# Substitutions in a minibinder against a dinitrogenase iron-molybdenum cofactor biosynthesis domain

The target is a dinitrogenase iron-molybdenum cofactor biosynthesis domain-containing protein from unclassified Ignavibacteriales, possibly just one domain of it.

Target sequence: MNERIAISIEESGNGRETVAEHFGRCSKFKVCELDDDKTLIKTEIYFNPLVGEHNGACQLPGYVKQFNVNTIIAGGMGQKAVNNFLNYDISVITAPGLLFQEAFDLYLQGKLSGYEACKHEHHHHHEHNPDSEHHYDHHHN

Starting 65-residue binder: NEYRRRRRIELQRQLQFLLRQLSFYQEKRREAEKNGNDEQARYLSEVIIAIRRDIIKVIEELAAV

A model of the two together, with the target as the first chain:
Amino acid sequence: MNERIAISIEESGNGRETVAEHFGRCSKFKVCELDDDKTLIKTEIYFNPLVGEHNGACQLPGYVKQFNVNTIIAGGMGQKAVNNFLNYDISVITAPGLLFQEAFDLYLQGKLSGYEACKHEHHHHHEHNPDSEHHYDHHHN
Amino acid sequence: NEYRRRRRIELQRQLQFLLRQLSFYQEKRREAEKNGNDEQARYLSEVIIAIRRDIIKVIEELAAV
Repeated sequence: MNERIAISIEESGNGRETVAEHFGRCSKFKVCELDDDKTLIKTEIYFNPLVGEHNGACQLPGYVKQFNVNTIIAGGMGQKAVNNFLNYDISVITAPGLLFQEAFDLYLQGKLSGYEACKHEHHHHHEHNPDSEHHYDHHHN
Repeated sequence: NEYRRRRRIELQRQLQFLLRQLSFYQEKRREAEKNGNDEQARYLSEVIIAIRRDIIKVIEELAAV
């Protein structure tokens, strides 16, 4: 089975694609399919149909489930959305603001922590180590 | 089981249909806004809201399959 990862994307006014700061407000998801050698073989785009919806962020994990992904790389999301992803056996990585390619490359290197979405609820870190930590308190349980 | 697999496929087809309808009406709303047709744009916003509610229902059903 090929590995598939989804990255939640927001686009800036100049067309730059970054990991959305807020999961529920992303414009689209880019899904990257990797072969057994971790070579990118396919990229798919799925637009977010629920932008502006009151309950959209809570419903998006069910939508992402349909992409058959092992992992979602996203920005800040509430605990209910995290729990929904985990119930679907989708790992969550928090990496808001990175360029799409940066997030993808760091993921392949094993440098994105799967804990960020659940971990950044507290201000216990006061300095960044750019090669090992990438979290702020976007947590809002 | 085969029933759940078939139901998942049917719901996925319904989701794709709704997503295509959403894209169509979003484009029509953009055209109305570009042309200054504010009344049409408001009408299309209501249509889009209804389509999104249907999308949410299908997503919920898919999650339960």

The target site combines a loop (Pro49, Leu50, Val51, Glu53) with helical residues (Gln59, Gly62, Tyr63, Lys65, Gln66, Tyr88). The binder meets it with two helices. All structures and binding outcomes here are computed, not measured.

Each variant is built from, and compared with, the parent sequence, meaning the best design so far. Substitutions are always in the binder.

## p.Leu19Pro/p.Ile56Tyr

p.Leu19Pro/p.Ile56Tyr is predicted to be very unfavorable for binding. In the parent, Leu19 on helix 1 rests against target Pro49, and Ile56 on helix 2 against target Leu50 and Gln59. The variant has no reliable bound structure. Proline lacks the backbone NH that a helix needs, and tyrosine is much bulkier than isoleucine, so either could be responsible.

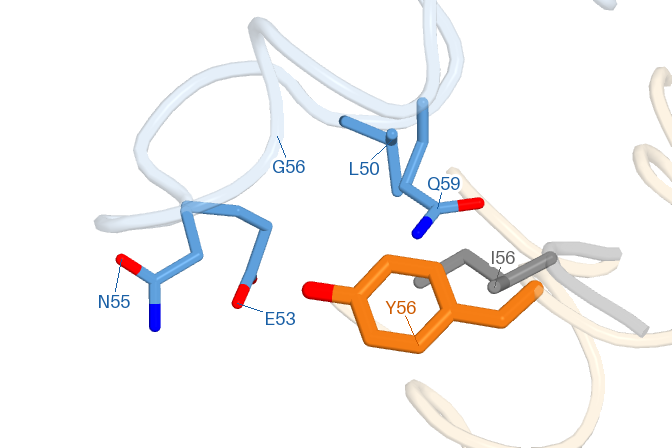
Close-up of p.Ile56Tyr with target Leu50, Glu53 and Gln59, showing the old side chain in gray, the new in orange and target residues in blue. Throughout, dashed lines are the polar contacts of just the one model drawn; the description keeps to bonds found in a majority of the models.

## p.Arg52Ile/p.Glu60Gln

Introducing p.Arg52Ile/p.Glu60Gln greatly decreases predicted affinity. Both positions lie on helix 2. Arg52 hydrogen-bonds to the backbone of target Pro49 and Val51 and touches Glu53, while Glu60 hydrogen-bonds to target Gln59. The variant's placement is uncertain. Glutamine can still form hydrogen bonds but an isoleucine side chain cannot, which makes position 52 the likelier cause.

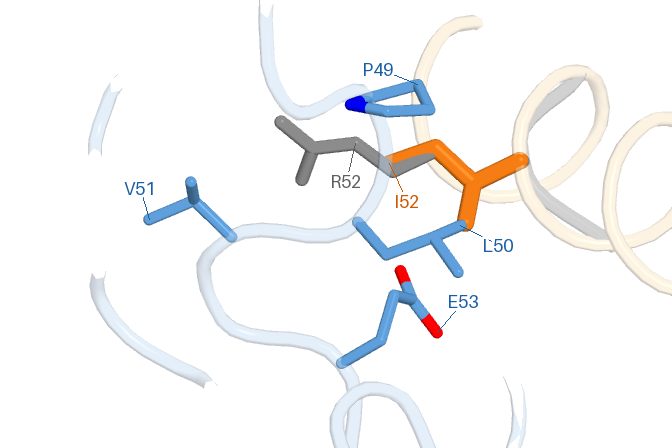
p.Arg52Ile, overlaid on the parent's pose, with target Pro49, Leu50, Val51 and Glu53.

## p.Glu60Thr/p.Leu62Tyr

The p.Glu60Thr/p.Leu62Tyr variant is predicted to bind more weakly than the parent sequence. Thr60 only grazes target Gln59, and the hydrogen bond is gone, probably because threonine is too short. Tyr62, also on helix 2, lies against target Gln66 as leucine does. The lost bond is a plausible explanation, though the tyrosine may contribute.

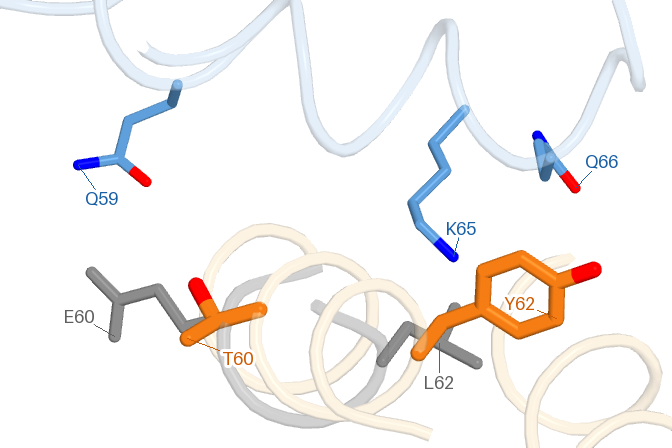
p.Glu60Thr/p.Leu62Tyr with target Gln59, Lys65 and Gln66.

## p.Leu19Trp/p.Ile55Met

Following p.Leu19Trp/p.Ile55Met, modelled affinity falls sharply relative to the parent. Leu19 and Ile55 meet target Pro49 from different helices, and with both replaced, no dependable complex emerges. A large indole and a flexible methionine may fit the proline ring less well than the branched originals.

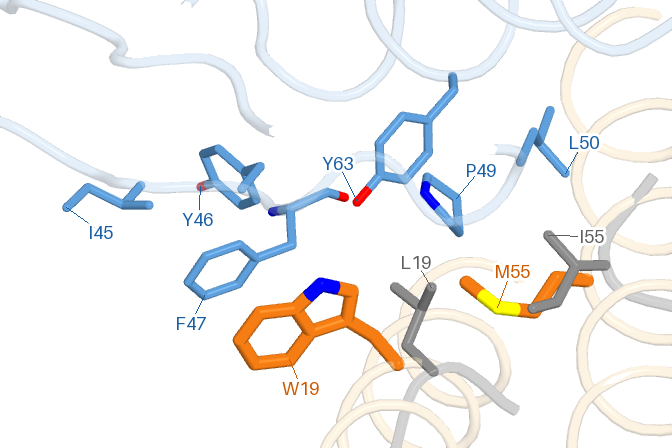
p.Leu19Trp/p.Ile55Met with target residues including Phe47, Pro49, Leu50 and Tyr63.

## p.Leu22Val

For p.Leu22Val, the computed verdict is much worse binding. Leu22, on helix 1, also sits against target Pro49, and this substitution alone leaves the binding mode unresolved. Valine is nonpolar too, but shorter and less suited to helices, so greasiness by itself seems insufficient here.

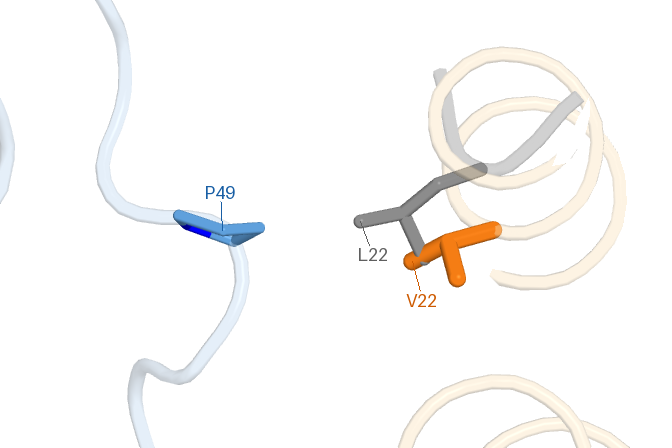
p.Leu22Val beside target Pro49.

## p.Ser23Met/p.Glu60Gln

p.Ser23Met/p.Glu60Gln is predicted to be favorable for binding. Position 23, on helix 1, has no persistent target contact as either residue. Gln60 keeps the hydrogen bond to target Gln59, though with less packing, and binder Arg52 gains contact with target Leu50.

The bond evidently needs no negative charge, and methionine may stabilize the helix better than serine, but the credit cannot be divided. Glutamine's presence here also strengthens the suspicion against Ile52 earlier. This variant becomes the parent sequence.

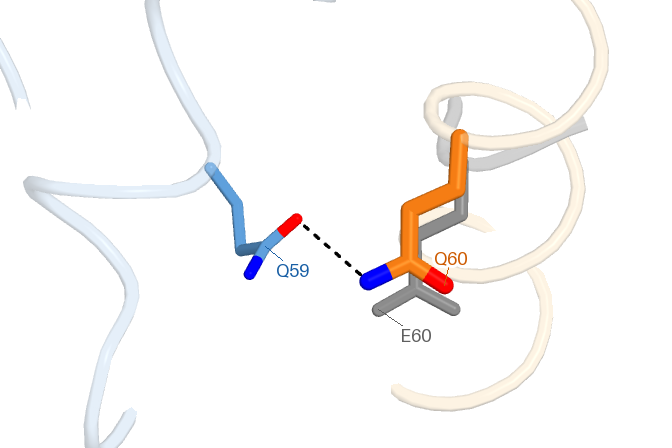
p.Glu60Gln beside target Gln59.

## p.Arg29Glu

Introducing p.Arg29Glu leaves predicted affinity about the same. Neither side chain at this helix 1 position engages the target consistently, which probably explains why a charge reversal matters so little. The parent keeps Arg29.

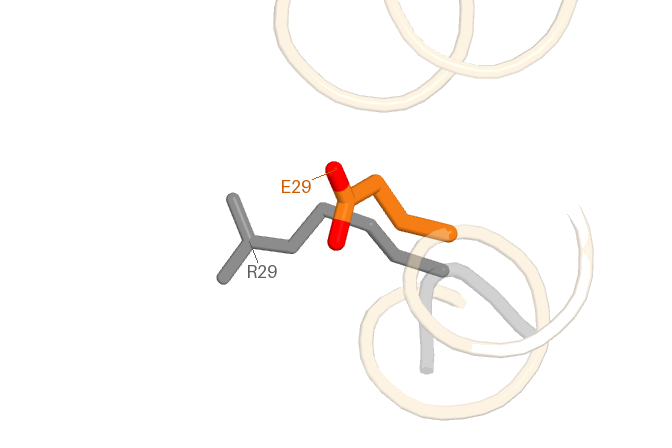
p.Arg29Glu, with no target residue near enough to draw.

## p.Leu22Val/p.Ala63Asp

Binding of the p.Leu22Val/p.Ala63Asp variant is predicted to be far weaker than the parent's. The parent has Leu22 on target Pro49 and Ala63, on helix 2, against target Tyr88. The variant cannot be placed with confidence. A carboxylate may be unwelcome against an aromatic ring, but Val22 alone does comparable damage, so little can be concluded about Asp63.

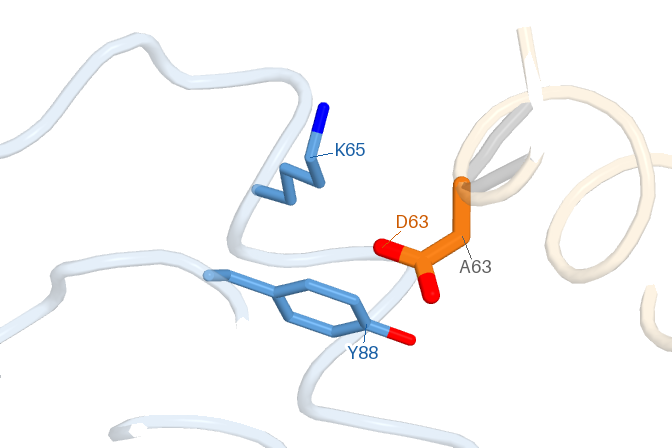
p.Ala63Asp, overlaid on the parent's pose, with target Lys65 and Tyr88.

## p.Arg52Phe/p.Ile56Leu

With p.Arg52Phe/p.Ile56Leu, expected affinity drops steeply from the parent's level. In the current parent, Arg52 bonds to the target loop's backbone and Ile56 touches target Leu50, Glu53 and Gln59. No trustworthy arrangement is found for the variant. Phenylalanine cannot supply those hydrogen bonds, and leucine's different branching may also disturb the fit.

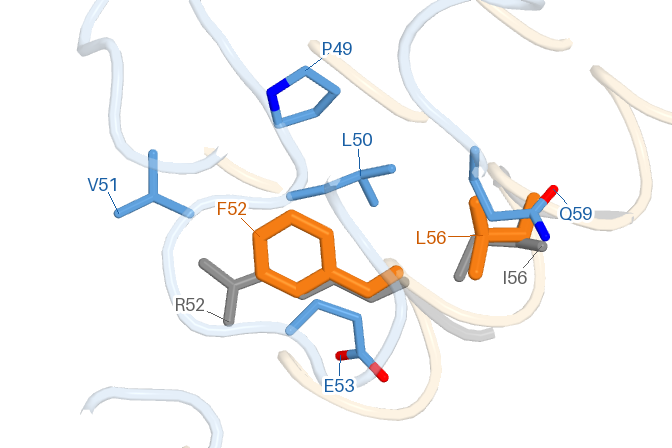
p.Arg52Phe/p.Ile56Leu, overlaid on the parent's pose, with target Pro49, Leu50, Val51, Glu53 and Gln59.

## p.Leu22Arg/p.Leu62Ala

The predicted verdict on p.Leu22Arg/p.Leu62Ala is much poorer binding. The two leucines cover target Pro49 and Gln66, respectively, and without them the complex is ill-defined. Arginine brings charge to a nonpolar contact, while alanine removes most of a packing side chain. Either could hurt.

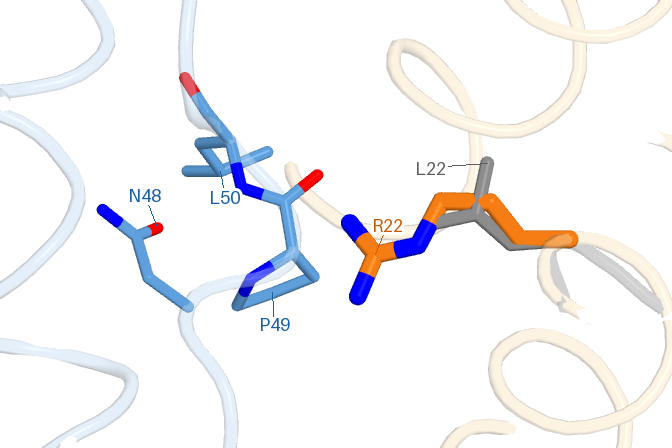
p.Leu22Arg, overlaid on the parent's pose, with target Asn48, Pro49 and Leu50.

## p.Leu15Ala

p.Leu15Ala is strongly unfavorable for predicted binding. Leu15, on helix 1, leans on target Tyr63, and trimming it to a methyl group leaves no reliable pose. Since alanine suits helices well, lost hydrophobic packing is the likely cause.

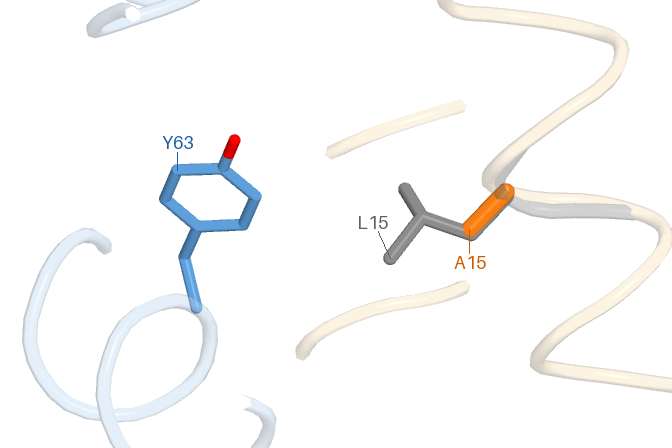
p.Leu15Ala, overlaid on the parent's pose, with target Tyr63.

## p.Leu19Ala/p.Arg52Ile

Introducing p.Leu19Ala/p.Arg52Ile greatly lowers computed affinity. Both original residues engage target Pro49, Leu19 by packing and Arg52 through the backbone, and the variant has no convincing placement. The replacements plausibly weaken both holds on the loop, although their effects cannot be separated.

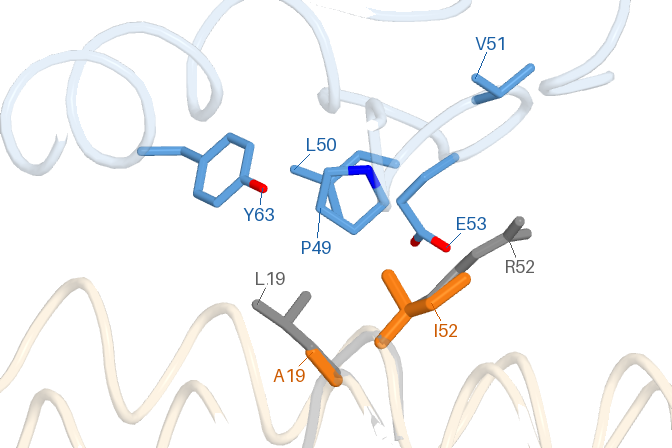
p.Leu19Ala/p.Arg52Ile, overlaid on the parent's pose, with target Pro49, Leu50, Val51, Glu53 and Tyr63.

## p.Leu62Phe

The p.Leu62Phe variant is expected to bind far more weakly than the parent. Leu62 nestles against target Gln66, whereas phenylalanine yields no dependable complex. A rigid ring may fit poorly here. However, the earlier Tyr62 variant keeps that contact and loses less, a difference the contacts do not explain.

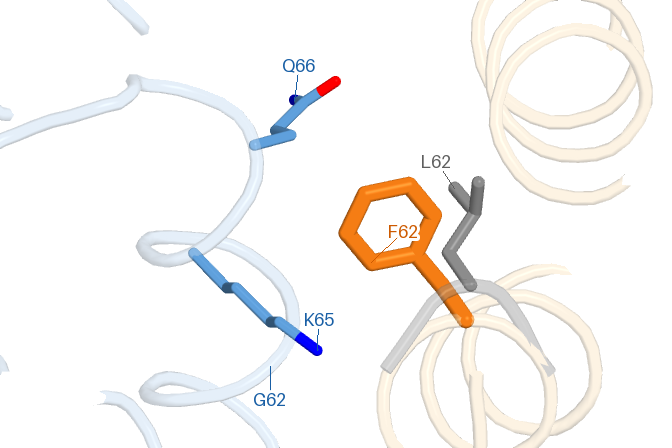
p.Leu62Phe with target Gly62, Lys65 and Gln66.

## p.Arg8Thr/p.Leu62Ile

After p.Arg8Thr/p.Leu62Ile, predicted affinity decreases relative to the parent. Arg8, on helix 1, lies near the like-charged target Lys65 in the starting design, but has no lasting contact in the current parent, and neither does Thr8. Ile62 still touches target Gln66. The contacts therefore offer no explanation, though both new residues are β-branched and may favor a helix less.

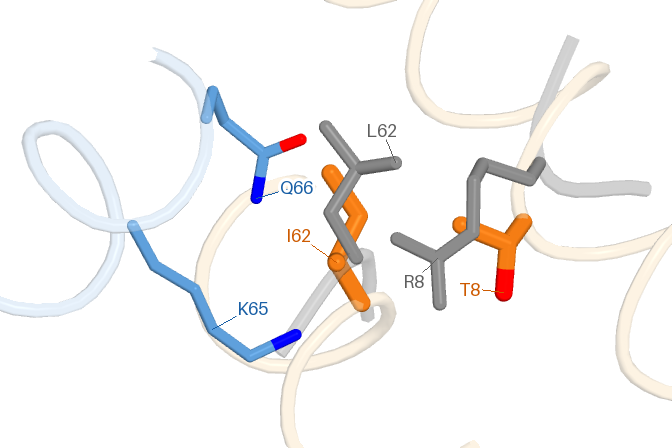
p.Arg8Thr/p.Leu62Ile with target Lys65 and Gln66.

## p.Arg52Phe/p.Ile56Asp

For p.Arg52Phe/p.Ile56Asp, the modelled verdict is far worse binding. The parent's Arg52 and Ile56 both grip the target loop, and the variant's position is unresolved. Phe52 again cannot bond to the backbone, while Asp56 would put a negative charge near target Leu50 and the acidic Glu53. Neither explanation is tested alone.

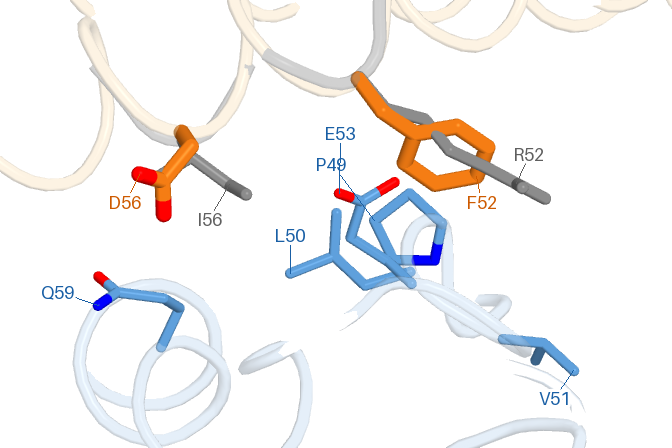
p.Arg52Phe/p.Ile56Asp, overlaid on the parent's pose, with target Pro49, Leu50, Val51, Glu53 and Gln59.

## p.Ile49Lys/p.Arg52Gln

p.Ile49Lys/p.Arg52Gln is predicted to favor binding. Binder position 49, on helix 2, makes no regular target contact before or after. Gln52 preserves the hydrogen bonds to the backbone of target Pro49 and Val51, stays against Leu50, and adds contact with Glu53.

Read alongside the isoleucine and phenylalanine variants, this suggests that position 52 needs hydrogen bonding more than positive charge. Lys49 may share in the gain. Both substitutions pass into the parent sequence.

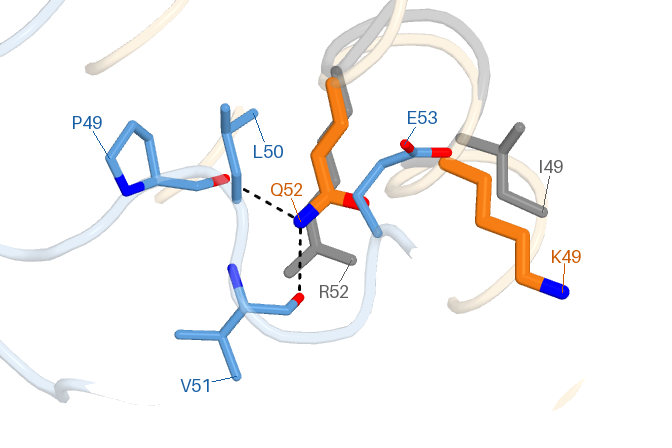
p.Ile49Lys/p.Arg52Gln with target Pro49, Leu50, Val51 and Glu53.

## p.Ala63Val

Introducing p.Ala63Val increases predicted affinity. Alanine touches target Tyr88, and valine keeps that contact while also reaching target Gly62. Glycine has no side chain, so valine's extra methyl groups probably fill space left open over the target helix. As the only substitution, Val63 earns the credit and is carried forward.

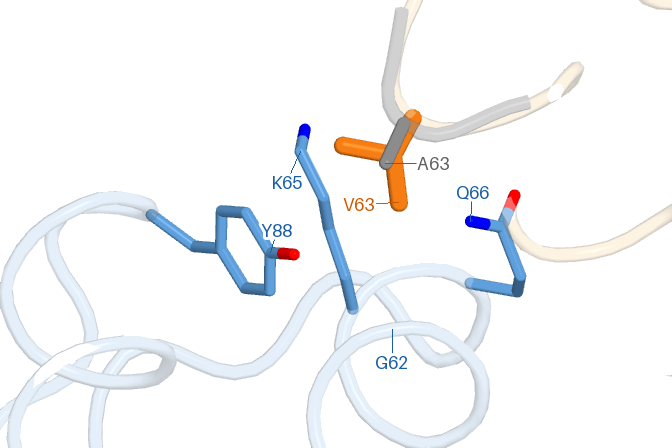
p.Ala63Val with target Gly62, Lys65, Gln66 and Tyr88.

## p.Glu33Ile/p.Asp38Lys

Predicted binding of the p.Glu33Ile/p.Asp38Lys variant is on par with the parent's. Position 33 on helix 1 and position 38 on helix 2 lack stable target contacts in both designs, so removing their negative charges appears to matter little. The parent is retained.

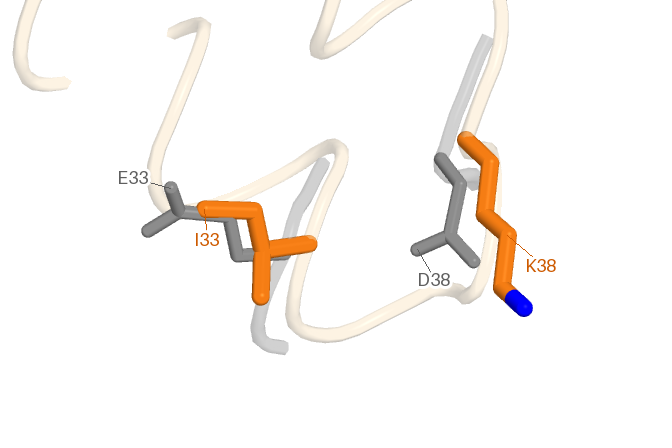
p.Glu33Ile/p.Asp38Lys, with no target residue close enough to show.

## p.Asp38Lys/p.Glu39Arg

Following p.Asp38Lys/p.Glu39Arg, computed affinity is roughly maintained. These helix 2 neighbors stay clear of the target whether acidic or basic, so their charges are probably too remote to count. Neither substitution is kept.

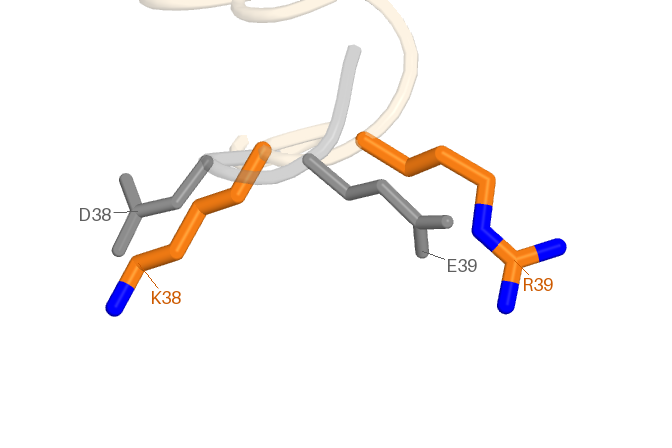
p.Asp38Lys/p.Glu39Arg, with no target residue within drawing range.

## The resulting design

The best design carries p.Ser23Met/p.Ile49Lys/p.Arg52Gln/p.Glu60Gln/p.Ala63Val. It is predicted to bind far better than the starting binder, and its interface is modelled with confidence.

Final sequence: NEYRRRRRIELQRQLQFLLRQLMFYQEKRREAEKNGNDEQARYLSEVIKAIQRDIIKVIQELVAV

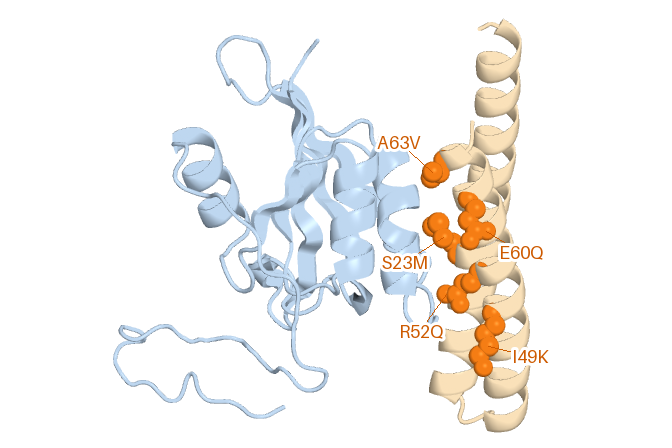
The whole final complex, with the target in pale blue, the binder in pale orange and side chains that differ from the start as orange spheres.

## What this target wants from a binder

The predictions favor a close-fitting aliphatic face. Binder Leu19, Leu22 and Ile55 surround target Pro49, while Leu15 covers target Tyr63 and Leu62 meets target Gln66. The evidence is clearest for leucine at 15, 22 and 62, where single substitutions are very costly. Binder Ile56 spans target Leu50, Glu53 and Gln59, though it is only ever changed with a partner. Binder Ile59, against target Gly62 and Tyr63, is untested. At binder position 63, valine is preferred to alanine for reaching both target Gly62 and Tyr88.

The favored designs also keep polar side chains long enough to hydrogen-bond, from binder position 52 to the backbone of target Pro49 and Val51, and from position 60 to target Gln59. Glutamine serves at both, although each arrives with a second substitution.

The predictions argue against shortening the leucines at 15 and 22 or putting an aromatic ring at 62. Less directly, they disfavor nonpolar residues at 52, a short side chain at 60, and proline, extra bulk or charge around the target's Pro49 and Leu50. Charge changes at binder positions 29, 33, 38 and 39 bring no predicted gain.